# Reading an antibody interface on a Bacillus DNA-packaging protein

The target is a DNA-packaging protein from Bacillus: MKISLDEAKQYLRIDGSEDDDILTSFIVAAEEYLKDAGVTNTQAERYKIAVMILVTEWYENRGVSRVSDKASYSLQSLILQLR

The starting binder is an antibody Fv: VH: EVQLVQSGAEVKKPGESLKISCKGSGYDFSNSNLGWVRQMPGKGLEWMGIIATFMDVAYYSPSFQGQVTISADKSITTAYLQWSSLKASDTAMYYCARYKRSKGSLRIYWGQGTLVTVSS VL: DIVMTQTPLSSPVTLGQPASISCRSSQSLLDSSGNNRLSWLQQRPGQPPRLLIYKASTRASGVPDRFSGSGAGTDFTLKISRVEAEDVGVYYCMQSGFLPYTFGGGTKVEIK

A model of the two together, with the target as the first chain:
């Protein structure tokens, strides 16, 4: 996991800890999603952005694995850059 | 009280399949993350992977990618570790561990372990 | 992957004397909130591991105050101020900040 839970919480402006386990689940799922998509460069700052796009989408939808059209466009561009 | 109860010891031959279990109780299983840890005889702890139970997604340590399958059944609050074809080198103690995060901390709750012996 | 290096491999100690165990990580474990994502585990003979210390220096519930953790970033120490017979076992550091999580190689504490 190349993004910390704290970084994700700061990005989402979350102050409490009640969702820490669920947010960790989203980070686990995001890193696996990107691995399955062929991403190999996990040290780049753009990788963190790709993870955060996925975590944000799932946090706002509470675990629905759908990615919005706008987020999908940005994510596809990042994936190509990170291969 | 958080409890993780693992299935009993197994004695198997090379090439056989195996699925061991870890049943959780005393917490919200569906919103928790659960990992598996291998300990070969006389050796240290090796982190195998984690299942994000809420997302139903497993992430594997590189050494274990493609070697095992981690899964869960939320309806019976049970996680699994399975092999399609055991090797003698799979002989080890296997622990499940539930991870609980709060305010930068990580609490870890351990199962009692499942001894797997693979020999001809 | 973050490599965790523990020293010593074995620490034979006279009852009532201190023990000190070192752990070094290949990358900083300090997160953006100032927390070190480092835990210490104890494994007594024949038992599963037990959480002793989390966030580098915070004792888990029920852990005696003779156990203390210190350090930050890449260098961490577990100290046992006065070793008792029940402290015999293997001690591991563990990082949980980045996937995959990784353990140190372990340090055996034993009574001589």
């Amino acid at each position: 996991m190349k993004i910390s839970l704290d970084e994700a919480k700061q990005y989402l402006r979350i102050d409490g800890s009640e969702d820490d386990d669920i947010l960790t689940s989203f980070i686990v799922a995001a890193e696996e999603y990107l691995k399955d998509a062929g991403v190999t460069n996990t040290q780049a700052e753009r990788y963190k952005i790709a993870v955060m796009i996925l975590v944000t989408e799932w946090y706002e939808n509470r675990g629905v694995s759908r990615v919005s059209d706008k987020a999908s466009y940005s994510l596809q561009s990042l994936i190509l850059q990170l291969r | 009280e958080v409890q993780l109860v693992q299935s009993g010891a197994e004695v198997k031959k090379p090439g056989e399949s195996l699925k061991i279990s870890c049943k959780g109780s005393g917490y919200d299983f569906s919103n928790s993350n659960l990992g598996w840890v291998r300990q070969m005889p006389g050796k240290g702890l090796e982190w195998m992977g984690i299942i994000a139970t809420f997302m139903d997604v497993a992430y594997y340590s590189p050494s274990f990618q493609g070697q095992v399958t981690i899964s869960a059944d939320k309806s019976i609050t049970t996680a699994y570790l399975q092999w399609s074809s055991l090797k003698a080198s799979d002989t080890a103690m296997y622990y499940c561990a539930r991870y609980k995060r709060s305010k930068g901390s990580l609490r870890i709750y351990w199962g009692q372990g499942t001894l797997v012996t693979v020999s001809s | 992957d973050i490599v965790m290096t523990q020293t010593p491999l074995s620490s034979p100690v006279t009852l009532g004397q201190p023990a000190s165990i070192s752990c070094r990580s290949s990358q900083s474990l300090l997160d953006s909130s100032g927390n070190n994502r480092l835990s210490w585990l104890q494994q007594r003979p024949g038992q599963p591991p037990r959480l002793l210390i989390y966030k580098a220096s915070t004792r888990a519930s029920g852990v005696p105050d003779r156990f203390s953790g210190s350090g930050a970033g890449t260098d961490f120490t577990l100290k046992i101020s006065r070793v008792e017979a029940e402290d015999v076992g293997v001690y591991y550091c563990m990082q949980s900040g980045f996937l995959p999580y990784t353990f140190g190689g372990g340090t055996k504490v034993e009574i001589k």

The site is mostly helical. Target residues D20 to K35 present an acidic pair, D20 and D21, followed by a largely hydrophobic face of I22, F26, V28 and A29, with W58 nearby. The target's N-terminal stretch, K2 to Q10, lies alongside. The heavy chain covers the helical face, while the light chain mainly meets the N-terminal stretch.

Numbering runs sequentially along each chain. Every structure and binding outcome here is computed, and nothing is measured.

## Around the acidic pair

What happens with heavy-chain N33S, F54E and S102H? The variant is predicted to bind worse, so the starting design remains the current lead. There, heavy-chain N33 hydrogen bonds to target S25 and the D21 backbone, and F54 rests against target I22, F26, R62 and G63. The variant cannot be placed reliably, so its contacts are unknown, though a charged glutamate seems a poor match for that partly greasy patch.

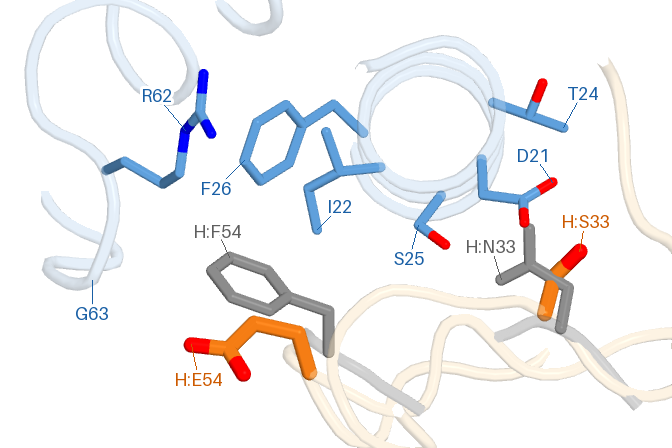
Heavy-chain F54E and N33S near target D21, I22, S25 and F26, with old side chains in gray, new ones in orange and target residues in blue. Here and below, any dashes link polar atoms that lie close in one sampled model; the discussion ignores those that don't recur across predictions.

How do heavy-chain R101F and K103G fare in CDR-H3? They are predicted to boost binding greatly, and both carry forward. The phenylalanine trades arginine's hydrogen bond to target T24 for packing against D20 and T24, keeping the backbone bond to D21. Where lysine only grazed the target, glycine makes a backbone hydrogen bond to D20. A flat ring and a flexible backbone may help the loop settle, though their contributions cannot be separated.

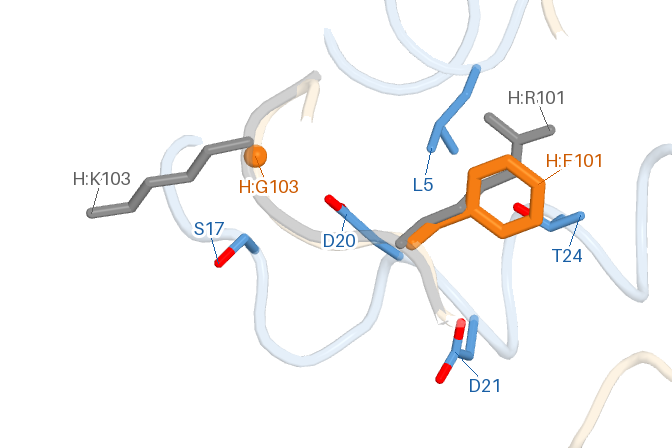
Heavy-chain R101F and K103G beside target L5, S17, D20, D21 and T24.

What about the conservative pair of heavy-chain K100R and light-chain G97A? This step ranks far worse than the current lead. Lysine's salt bridge to target D21 disappears, as does the contact between heavy-chain N31 and target I22. The alanine, like the glycine, only skims target S4. Arginine keeps the charge, so its bulkier tip may simply fit poorly.

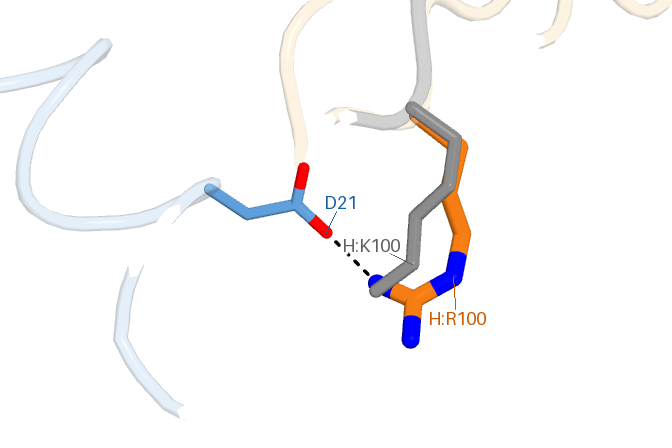
Heavy-chain K100R next to target D21.

Where do heavy-chain F101T and light-chain P100A take the design? The predicted effect is strongly negative. Threonine keeps the backbone bond to target D21 but loses the ring's packing against D20 and T24, suggesting that a broad side chain matters here. Light-chain position 100 hardly reaches the target either way, although losing proline could loosen its loop.

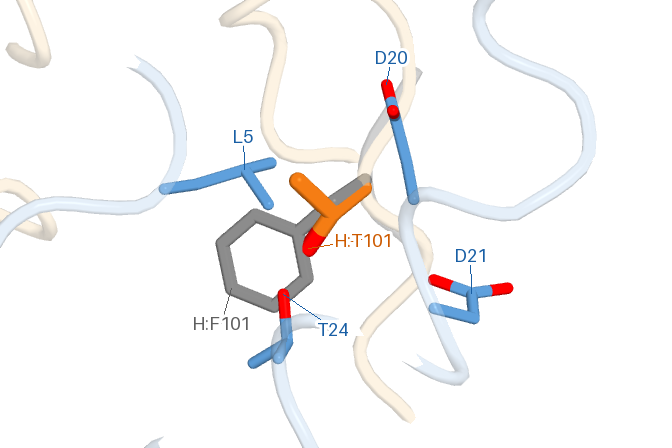
Heavy-chain F101T with target L5, D20, D21 and T24.

## Along the helical face

What follows from heavy-chain Y59Q with light-chain R37V? The pair is predicted to bind better and joins the current lead. Glutamine replaces tyrosine's packing against target E31, E32 and K35 with a hydrogen bond to E31. The valine makes no lasting target contact, but light-chain S32 gains a backbone bond to target D6, so an indirect effect on CDR-L1 is possible.

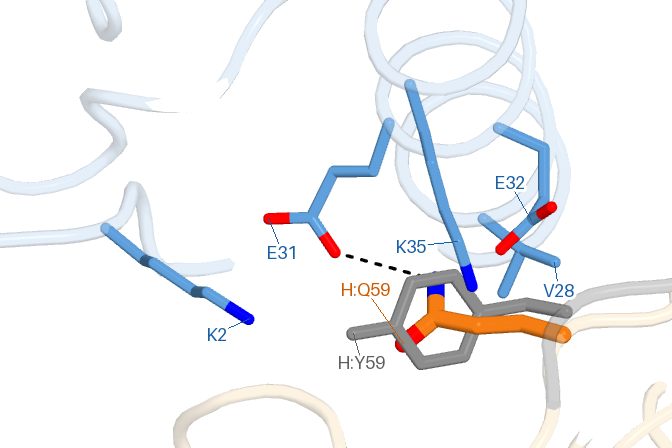
Heavy-chain Y59Q among target K2, V28, E31, E32 and K35.

How does the interface respond to heavy-chain M55F and K100P? It is predicted to bind much more weakly. Phenylalanine retains methionine's contacts with target F26, A29 and W58 but exchanges S25 for S65, and heavy-chain N33 loses its hydrogen bond to target S25. Proline lies against target L5, D20 and D21, yet has no charge to sustain the salt bridge. Either change could be costly.

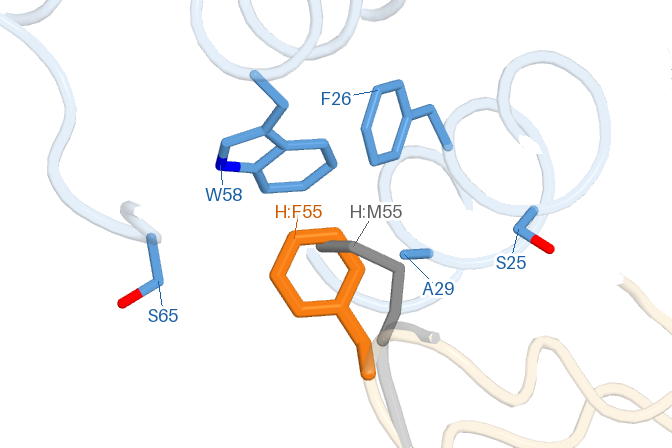
Heavy-chain M55F with target S25, F26, A29, W58 and S65.

And heavy-chain A58Y and S102T with light-chain L99Y? Together they rank far worse. The light-chain tyrosine reaches target T24 as well as V28, while the heavy-chain tyrosine adds little and threonine drops serine's hydrogen bond to target S17. Heavy-chain contacts with target T24, E31 and K35 also go. Despite new bonds elsewhere, the added bulk may disturb the fit.

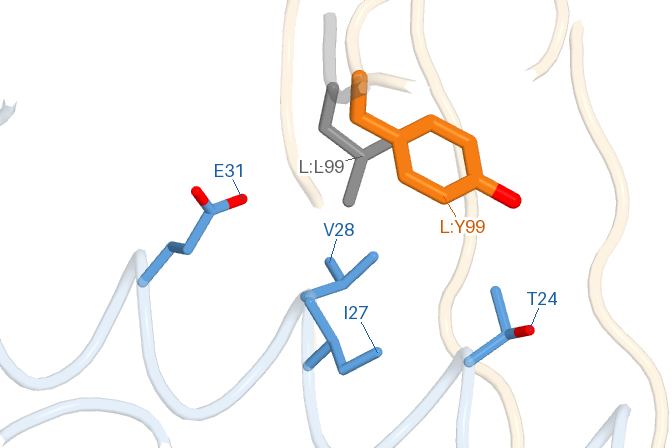
Light-chain L99Y near target T24, I27, V28 and E31.

What if heavy-chain F54L and M55W redistribute bulk in CDR-H2? This is predicted to diminish binding sharply. Leucine still touches target I22 but no longer F26. Tryptophan extends to target V64 and S65 while giving up S25, the same contact phenylalanine lost at this position. Flexible methionine may follow the surface better than a rigid ring, though neither aromatic change is tested alone.

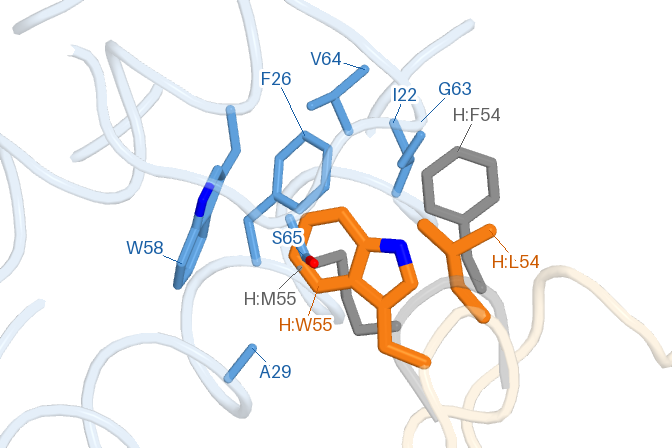
Heavy-chain M55W and F54L beside target I22, F26, A29, W58, V64 and S65.

What comes of heavy-chain N31S with light-chain L99F? The variant is predicted to bind far worse. Serine sits more firmly against target I22, and phenylalanine touches target M1 and V28, but leucine's backbone bond to K2 is gone. The heavy chain also loses packing against target L5, T24 and V28, perhaps because the ring crowds its neighbours.

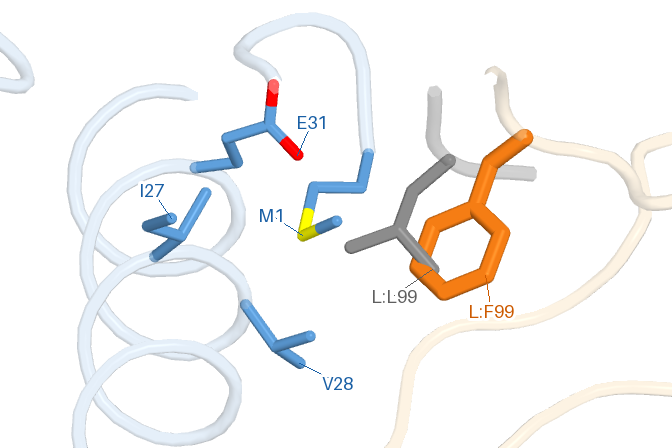
Light-chain L99F with target M1, I27, V28 and E31.

How do heavy-chain N33E and light-chain F98Y compare with the current lead? They rank much worse. In the current lead, the asparagine bonds to target D21 and S25, and the phenylalanine covers target K2, I3 and S4. No dependable arrangement emerges for the variant, so repulsion between the new glutamate and target D21 is only a plausible guess.

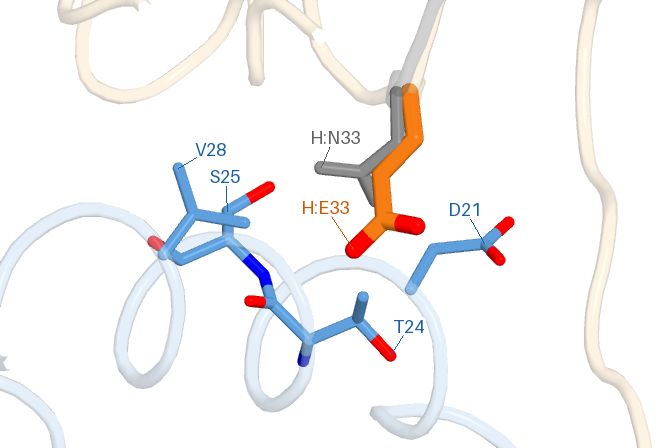
Heavy-chain N33E, overlaid on the current lead's pose, near target D21, T24, S25 and V28.

## The N-terminal stretch and the rim

What happens when heavy-chain Q59Y restores tyrosine alongside light-chain S32N and G97L? The predicted effect is positive, and all three carry forward. Tyrosine again lies across target E31, E32 and K35, and now hydrogen bonds to K2. Asparagine gives up one bond to target D6 but adds packing against E7 and Q10, while leucine reaches target S4, which glycine only brushed. Broader coverage may explain the gain. Since steps in both directions at heavy-chain position 59 rank better, its preferred residue remains unsettled.

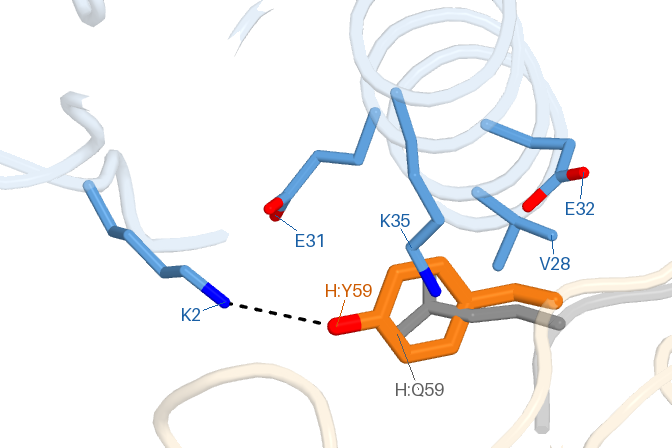
Heavy-chain Q59Y among target K2, V28, E31, E32 and K35.

What do heavy-chain A58L and light-chain L97I do? They are predicted to diminish binding greatly. Isoleucine still contacts target S4, heavy-chain position 58 stays peripheral, and heavy-chain V57 shifts from target E32 to V28. These modest differences do not explain so large a drop.

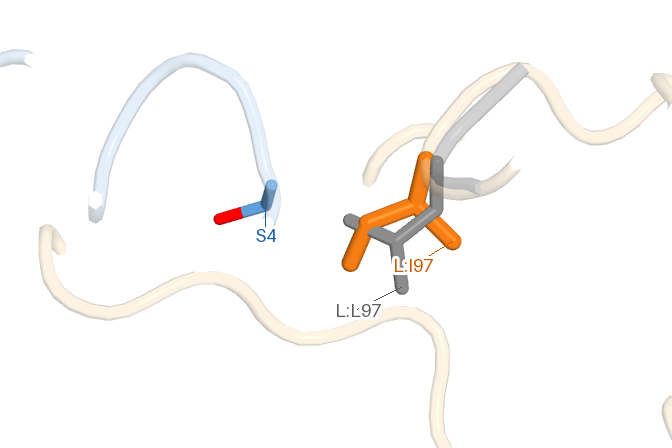
Light-chain L97I next to target S4.

How does CDR-H3 take heavy-chain Y99P and G103A? The design is predicted to bind much more weakly. Alanine's backbone bonds to target S17 where glycine's bonded to D20, and heavy-chain F101 loses its contact with target D20 too. Proline, like tyrosine, scarcely meets target D21. Both changes restrict the backbone and may reshape the loop.

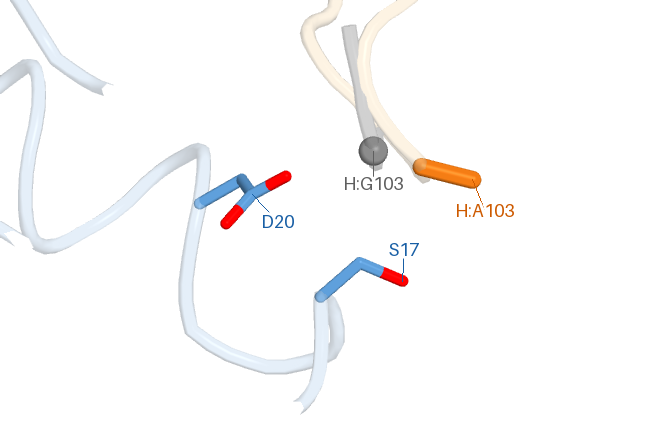
Heavy-chain G103A with target S17 and D20.

What about heavy-chain S102A with light-chain N32H and S33N? Predicted binding is essentially unchanged, and the current lead stays. Histidine keeps the packing against target E7 and Q10 and bonds to D6 instead of Q10, possibly offsetting the D6 bonds lost with light-chain S33. Heavy-chain position 102 remains at the margin.

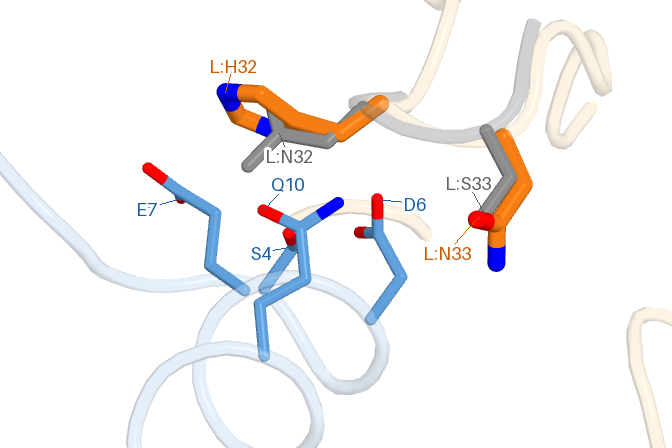
Light-chain N32H and S33N near target S4, D6, E7 and Q10.

How do heavy-chain N31S and light-chain L99F behave on this background? The pair ranks worse. Serine again meets target I22. This time phenylalanine keeps the backbone bond to target K2 and trades E31 for T24 and I27, while the heavy chain loses packing against target S25 and K35. Once more, a ring here appears to come at its neighbours' expense.

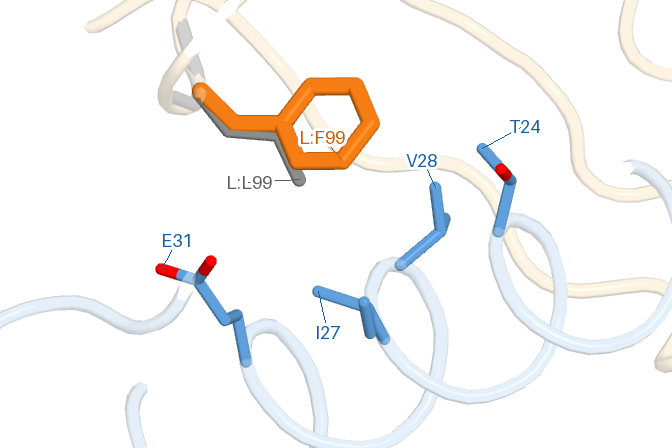
Light-chain L99F beside target T24, I27, V28 and E31.

## The whole interface

The best design in the series is: VH: EVQLVQSGAEVKKPGESLKISCKGSGYDFSNSNLGWVRQMPGKGLEWMGIIATFMDVAYYSPSFQGQVTISADKSITTAYLQWSSLKASDTAMYYCARYKFSGGSLRIYWGQGTLVTVSS VL: DIVMTQTPLSSPVTLGQPASISCRSSQSLLDNSGNNVLSWLQQRPGQPPRLLIYKASTRASGVPDRFSGSGAGTDFTLKISRVEAEDVGVYYCMQSLFLPYTFGGGTKVEIK

It carries heavy-chain R101F and K103G and light-chain S32N, R37V and G97L. Its interface is confidently modelled, and it is predicted to bind far more tightly than the start.

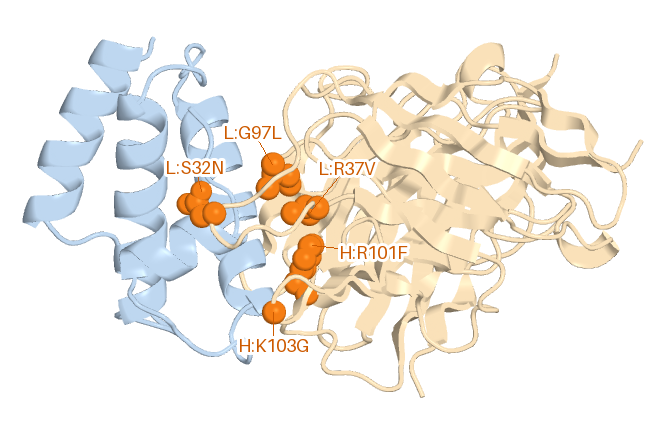
The final complex, with the target in pale blue, the binder in pale orange and side chains that differ from the start as orange spheres.

Because the changes come in groups, preferences at single positions are inferences. Around target D20 to S25, the predictions favor a small, neutral hydrogen-bonding residue at heavy-chain N33, a salt-bridging lysine at K100, an aromatic ring at F101 and a flexible glycine at G103. On the hydrophobic face, they favor aromatic heavy-chain F54 beside pliable M55, with aliphatic light-chain L99 against target V28. Along the N-terminal stretch, they favor hydrophobic light-chain L97 and F98, plus polar CDR-L1 residues that can bond to target D6 or Q10.

The predictions argue against glutamate at heavy-chain positions 33 and 54, rings at heavy-chain 55 and light-chain 99, extra bulk at heavy-chain 58, and proline at heavy-chain 99 or 100. Even close substitutes, such as heavy-chain K100R and light-chain L97I, call for caution.